Student: The target is an HTH hxlR-type domain-containing protein from Kutzneria: MKSTNTTESHWDSEWQDDATVPVLAAHLANWSEVAAVIATVAHRSALPVLVGLGHGPMRYSELSRALRIDNKQLSRVLRRLREAHIVARDVNGARGSVQVRYHLTPSGQNLVAILAELGSWHLTRG

The starting minibinder has 64 residues: SRIRFSREAREFLRRYGISEDDLEDFFRRVLRRFRGQPLSPEEIDSLLVESAIALAIKNVLNNS

Predicted structure:
């Protein structure tokens, strides 16, 4: 049985009307923290890491091999992406060695999806 | 622009060479991409910020 879709229906109706364009993000965002995210992600080494993690969680060695990134540089990129809350580290130590996997946070997942839209948007604009 | 920007947000856009019109146009495209999901007002606001981030990243990388 389908939900009433009250929230979804309300959201879609309001958003398709120009009069409902959201205002709050411009007042609530911490733009200095946003600038720190950009300084981290606007890196030729960071984008391939983000795209790679868009396919699912990866171990450090898998990222290093797939992206052909110097280990020192990869460690720096991953640390900065974690500090920006774009990437998270999952540590499982129960199996005799520590198993560390990196994955995108929900914000990181959205950012990768939005970056994909940007590429398409840019091409259609010339 | 239909989006009301704080002074801090306008400083951000200026820093990264983002016009308010381009952000609004791109944000509308982003929302169409996500329109099939039940998003709260807070999540929609976060998508606006993330759209601005994506544009800033593009401009930084294109100028390097």
């Amino acid at each position: 049985m389908k939900s009433t879709n009250t929230t979804e229906s309300h959201w879609d109706s309001e958003w398709q009307d120009d009069a409902t364009v959201p205002v709050l993000a411009a007042h609530l965002a911490n733009w200095s923290e946003v600038a720190a995210v950009i300084a981290t992600v606007a890196h030729r080494s960071a984008l391939p890491v983000l795209v790679g993690l868009g396919h699912g969680p990866m171990r450090y060695s898998e990222l290093s091999r797939a992206l052909r990134i110097d280990n020192k540089q990869l460690s720096r990129v991953l640390r900065r992406l974690r500090e920006a809350h774009i990437v998270a580290r999952d540590v499982n130590g129960a199996r005799g060695s520590v198993q560390v996997r990196y994955h995108l946070t929900p914000s990181g997942q959205n950012l990768v999806a939005i970056l994909a839209e940007l590429g398409s948007w840019h091409l259609t604009r010339g | 622009s239909r989006i009301r920007f704080s002074r801090e947000a306008r400083e951000f856009l200026r820093r990264y060479g983002i016009s308010e019109d381009d952000l609004e146009d791109f944000f509308r495209r982003v929302l169409r991409r996500f329109r099939g999901q039940p998003l709260s007002p807070e999540e929609i606001d976060s998508l606006l910020v993330e759209s601005a981030i994506a544009l800033a990243i593009k401009n930084v990388l294109n100028n390097s």

Where do they meet?

Tutor: Binder helix 3 lies along a hydrophobic surface that includes target V34, I38, A42, I114 and L118. Helix 2 covers target E117 and W121, and helix 1 rests against target W31. The structures are models, so read every effect on binding as a prediction drawn from them.

Student: Each design mutates the best binder so far, the parent. What does R4F+Y16I+L47H do?

Tutor: It is predicted to be strongly deleterious. Binder R4 lies against target V23, whereas F4 only grazes target V21 and P22. The smaller I16 nearly loses target I38, although H47 settles against target N110. Lost packing may explain it, but the mutations cannot be judged separately.

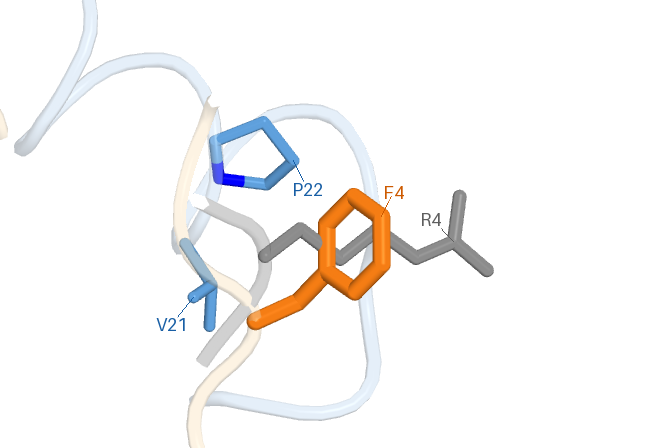
R4F near target V21 and P22, with the old side chain gray and overlaid on the new pose, the new one orange and target residues blue. Dashes in these pictures mark polar contacts in a single prediction; the description keeps to bonds found in a majority of the models.

Student: And R4K+L48N+A52S?

Tutor: This is predicted to be severely damaging, with no reliable placement of the binder. In the parent, R4, L48 and A52 touch target V23, A25 and W31 respectively. Making the latter two binder positions polar probably disfavors their burial.

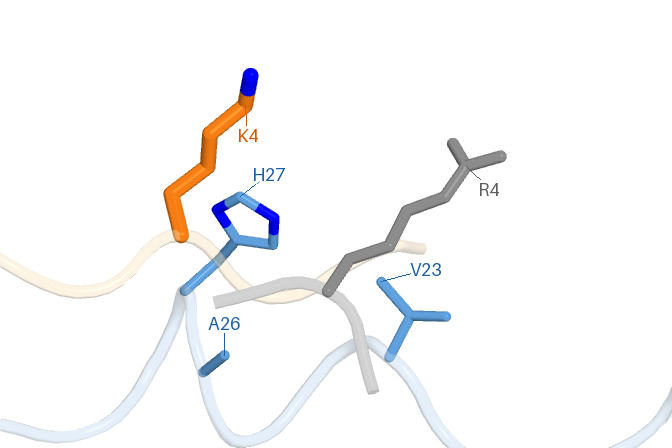
R4K overlaid on the parent's pose, near target V23, A26 and H27.

Student: What about F26L+E50R?

Tutor: The pair is predicted to be strongly deleterious, and its contacts are too uncertain to describe. The parent's F26 spans target I114, E117, L118 and W121, and its E50 also meets I114. Leucine offers less surface, while arginine may fit poorly beside that hydrophobic patch.

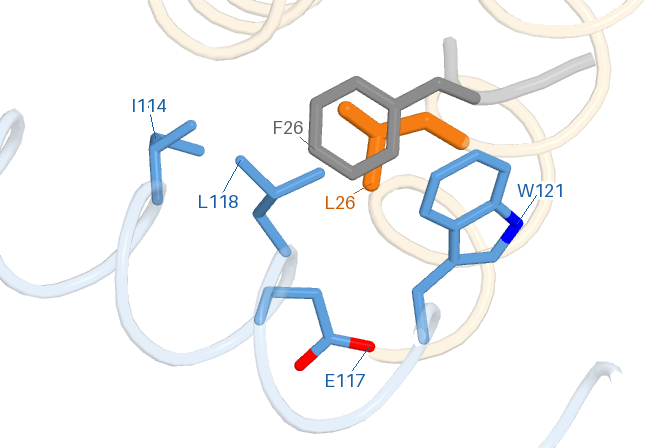
F26L with target I114, E117, L118 and W121.

Student: How does F26N+L47A+K58H fare?

Tutor: It too is predicted to be severely damaging, leaving no dependable binding arrangement. Asparagine replaces the broad ring with a small polar group. Alanine shortens a side chain that brushes target N110 and I114, and histidine replaces the lysine lying on target L118. Together they probably remove too much nonpolar surface.

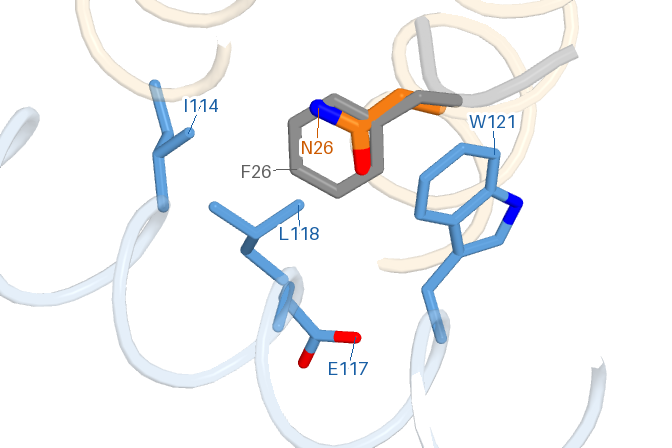
F26N overlaid on the parent's pose, with target I114, E117, L118 and W121.

Student: What happens with A9M+L47F?

Tutor: This design is predicted to be beneficial and becomes the parent. Binder M9 keeps alanine's contact with target W31. Where L47 made only glancing contact, F47 packs against target V21, V23, N110 and I114. The binder shifts, and its R29 gains a hydrogen bond to target T124. The larger hydrophobic side chains plausibly fill spare room.

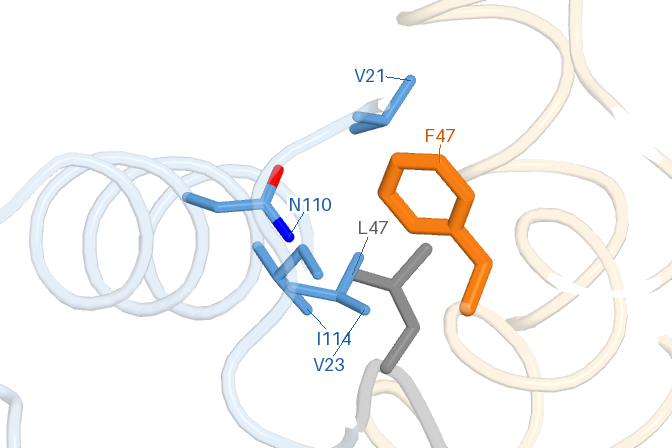
L47F with target V21, V23, N110 and I114.

Student: And F27G+D45G+K58L?

Tutor: The combination is predicted to be deleterious. Binder F27 and D45 have no stable target partners, and the glycines scarcely reach any. L58 keeps target L118 and adds H122, but binder M9 slips off target W31. Glycine may destabilize helices 2 and 3.

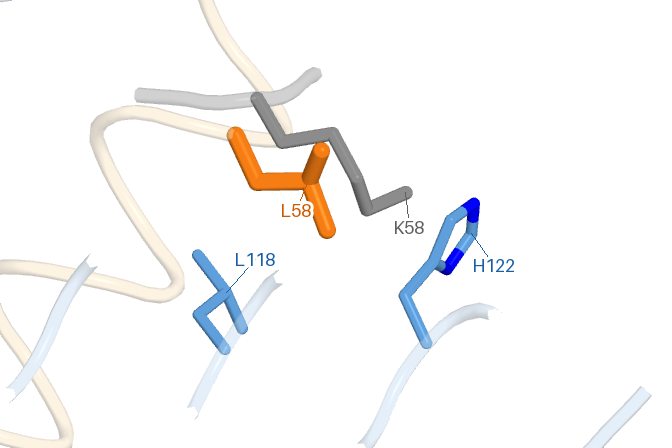
K58L with target L118 and H122.

Student: What does F47G+A54V give?

Tutor: It is predicted to be strongly deleterious, and no convincing complex emerges. Glycine removes the ring that bridges target V23 and I114. Binder A54 sits just beside target I114, L115 and L118, where branched valine might crowd the fit.

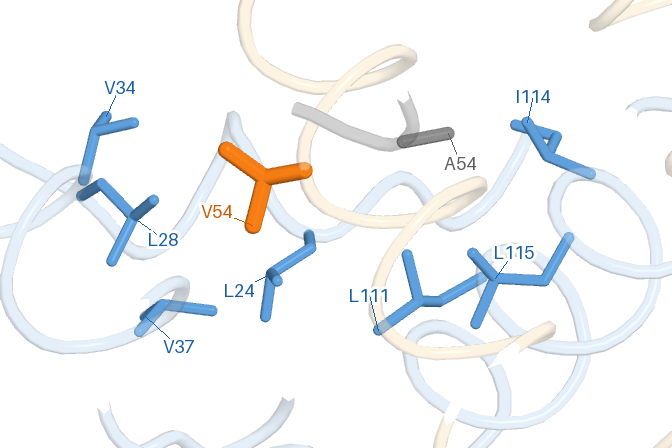
A54V overlaid on the parent's pose, with target residues including V34, L111, I114 and L115.

Student: How about E50L+K58L?

Tutor: That is predicted to be neutral, so the parent stays. Binder E50 here hydrogen-bonds to the backbone of target L24 and A25. L50 gives up those bonds and nestles against target N110, L111 and I114, while L58 again adds target H122. New packing may roughly offset the lost contacts.

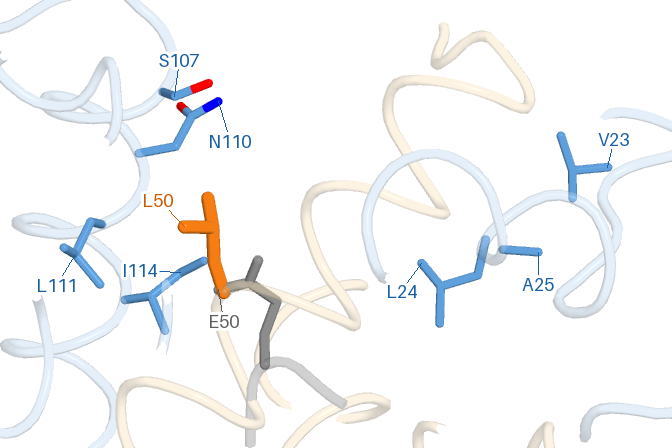
E50L with target residues including L24, A25, N110, L111 and I114.

Student: And S46E+E50L+I57V?

Tutor: These are predicted to be advantageous, and all three carry forward. Binder L50 makes the same trade. Position 46 leaves target V23 and, as glutamate, hydrogen-bonds to target S107 and N110. V57 retains target I38, V41 and A42 but loses L115. Polar bonds beside hydrophobic packing may help, though no mutation earns the credit alone.

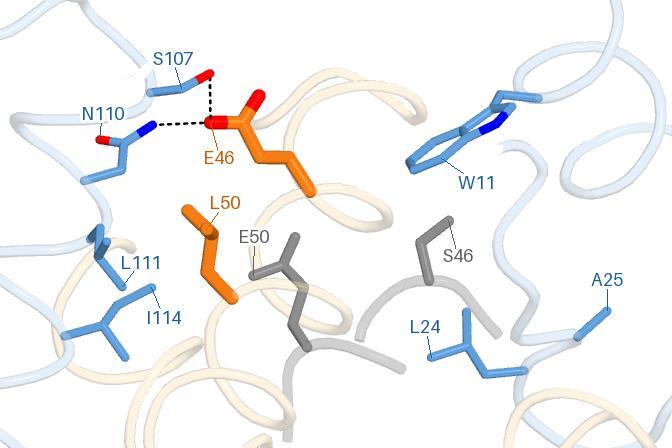
E50L and S46E with target residues including S107, N110, L111 and I114.

Student: What about F12Y+F26L?

Tutor: The pair is predicted to be damaging. Binder Y12 keeps target W31, V34 and I38 and adds L28. However, L26 retains only target L118, losing I114, E117 and W121. That loss seems the likelier cause, although burying tyrosine's hydroxyl could also cost something.

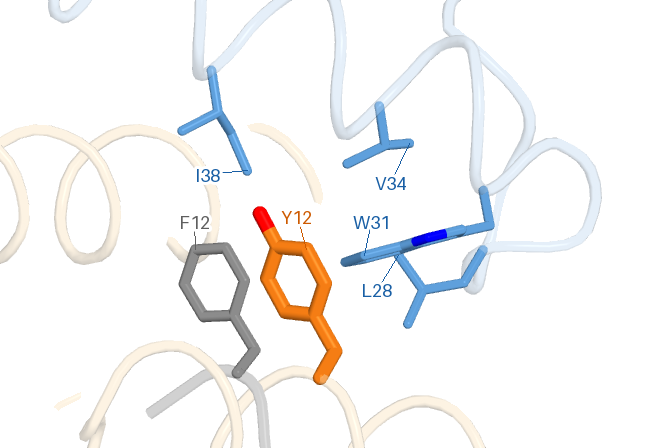
F12Y with target L28, W31, V34 and I38.

Student: How does F12L+K58E do?

Tutor: It is predicted to be beneficial, giving a new parent. Binder L12 releases target I38 but stays on W31 and V34, so a ring seems unnecessary there. E58 preserves lysine's packing against target L118 and adds a hydrogen bond to target H122. Histidine is a natural partner for a carboxylate, which may contribute to the gain.

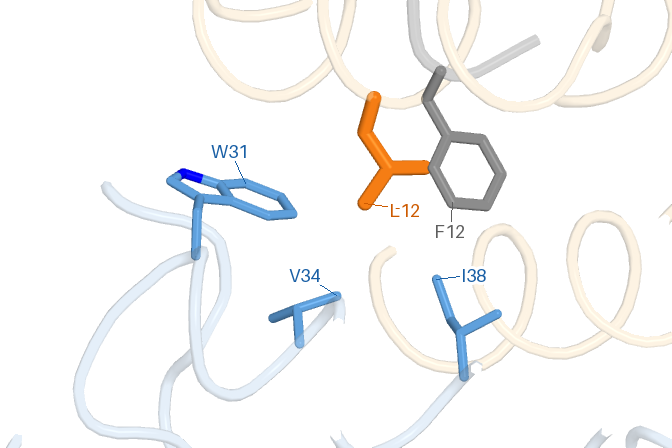
F12L with target W31, V34 and I38.

Student: And L12K+R15Y+R33F?

Tutor: This set is predicted to be severely damaging, and the binder's position becomes uncertain. Lysine puts charge where L12 covers target W31 and V34, while phenylalanine cannot make R33's salt bridge to target E117. Either could hurt. Binder R15 only skims target A35, so its part is unclear.

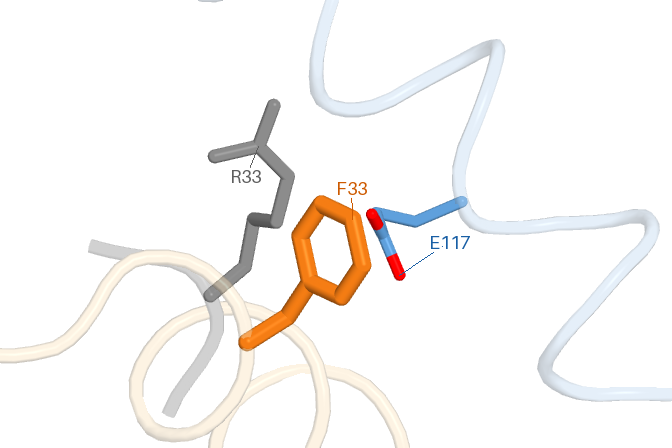
R33F overlaid on the parent's pose, with target E117.

Student: What comes of F26M+D45Q+A56I?

Tutor: The design is predicted to be deleterious. Binder M26 keeps phenylalanine's partners, and I56 touches target I38 as alanine does. Q45 loses aspartate's contact with target P22, and binder V57 comes off target I38. These modest changes do not clearly explain the result.

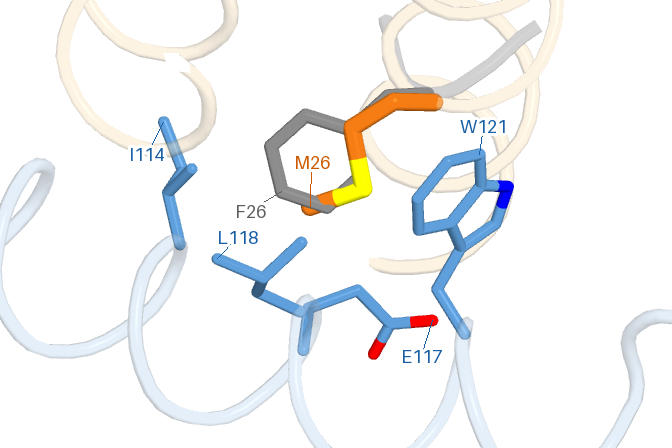
F26M with target I114, E117, L118 and W121.

Student: What about R29K+F34I?

Tutor: Together they are predicted to be strongly deleterious, with no trustworthy pose. The parent's R29 forms a salt bridge with target E117, lies on S120 and W121, and hydrogen-bonds to T124. Lysine keeps the charge but may not sustain that network. Binder F34 lightly touches target N110, A113 and I114, and might also support the binder's fold.

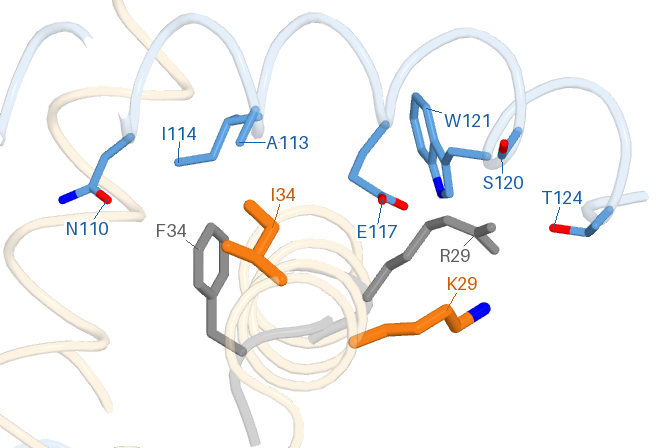
R29K and F34I overlaid on the parent's pose, with target residues including I114, E117, W121 and T124.

Student: And L50W+E58V?

Tutor: That pair is predicted to be damaging. Binder W50 reaches beyond leucine's partners to target V37, I86 and S107, but the pose shifts and binder E46 loses its hydrogen bond to target N110. V58 keeps target L118 and loses H122. Extra bulk apparently fails to repay the lost polar bonds.

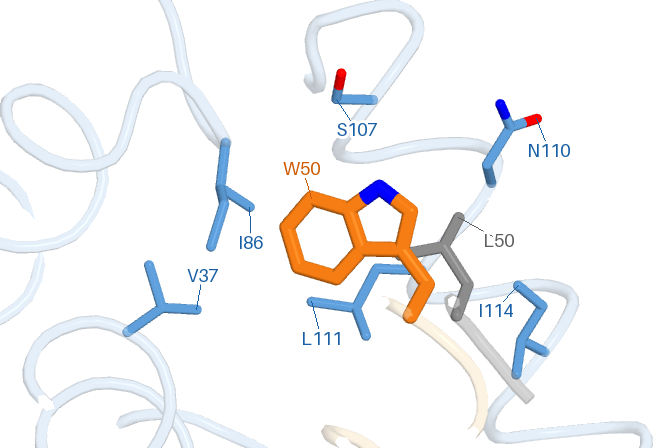
L50W with target V37, I86, S107, N110, L111 and I114.

Student: How does M9S+E46S compare?

Tutor: It is predicted to be tolerated, with no clear gain, so the parent stays. Position 9 trades target L24 and W31 for L28. S46 loses glutamate's hydrogen bonds to target H27, S107 and N110. The contacts do not explain why this costs so little, but those bonds appear dispensable here.

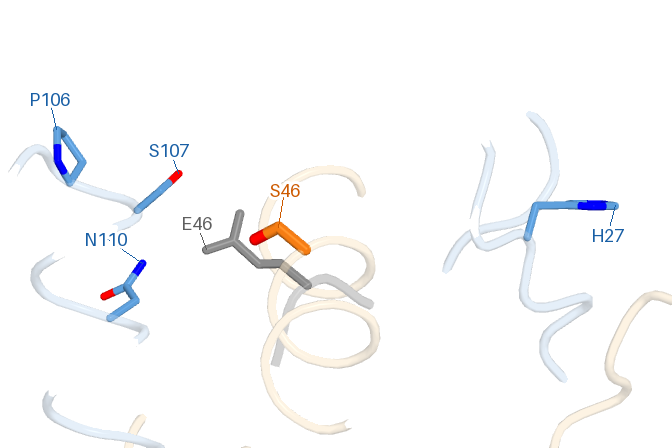
E46S with target H27, P106, S107 and N110.

Student: What does D22K+V57Q do?

Tutor: It is predicted to be severely damaging, and the binder cannot be placed reliably. Binder D22 pairs with target R125, which lysine would probably repel. Glutamine brings a polar amide to where V57 sits among target I38, V41 and A42.

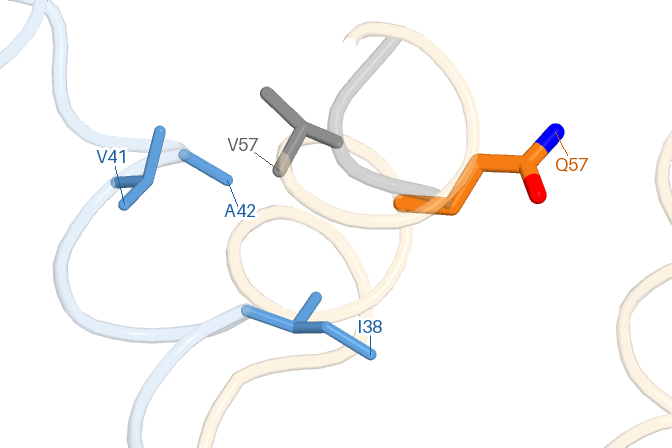
V57Q overlaid on the parent's pose, with target I38, V41 and A42.

Student: Which design is best overall?

Tutor: The one carrying A9M+F12L+S46E+L47F+E50L+I57V+K58E. Relative to the start, this set is predicted to be strongly beneficial, with a confidently modeled interface. Its sequence is: SRIRFSREMRELLRRYGISEDDLEDFFRRVLRRFRGQPLSPEEIDEFLVLSAIALAVENVLNNS

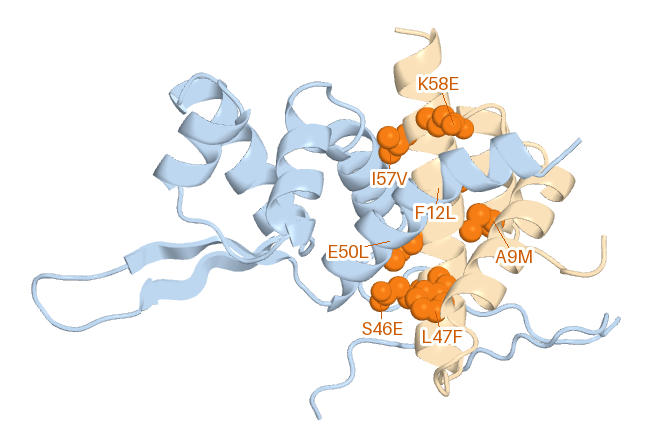
The final complex, with the target pale blue, the binder pale orange and side chains that differ from the start as orange spheres.

Student: So what does this target want from a binder?

Tutor: The predictions favor a hydrophobic center with matched polar edges, though the mutations come in groups, so each preference is an inference. In the center, they favor binder F26 against target I114, L118 and W121, with F47 by target N110 and L50 by target L111. Binder L12 suits target W31 and V34, while nonpolar I53 and V57 cover target I38.

At the edges, they favor binder R29 and R33 facing target E117, D22 facing target R125, and E58 facing target H122. Binder positions 9 and 46 look more forgiving. The predictions argue against replacing F26, putting glycine in helices, adding polar groups to hydrophobic contacts, disturbing the salt bridges, or enlarging position 50 to arginine or tryptophan.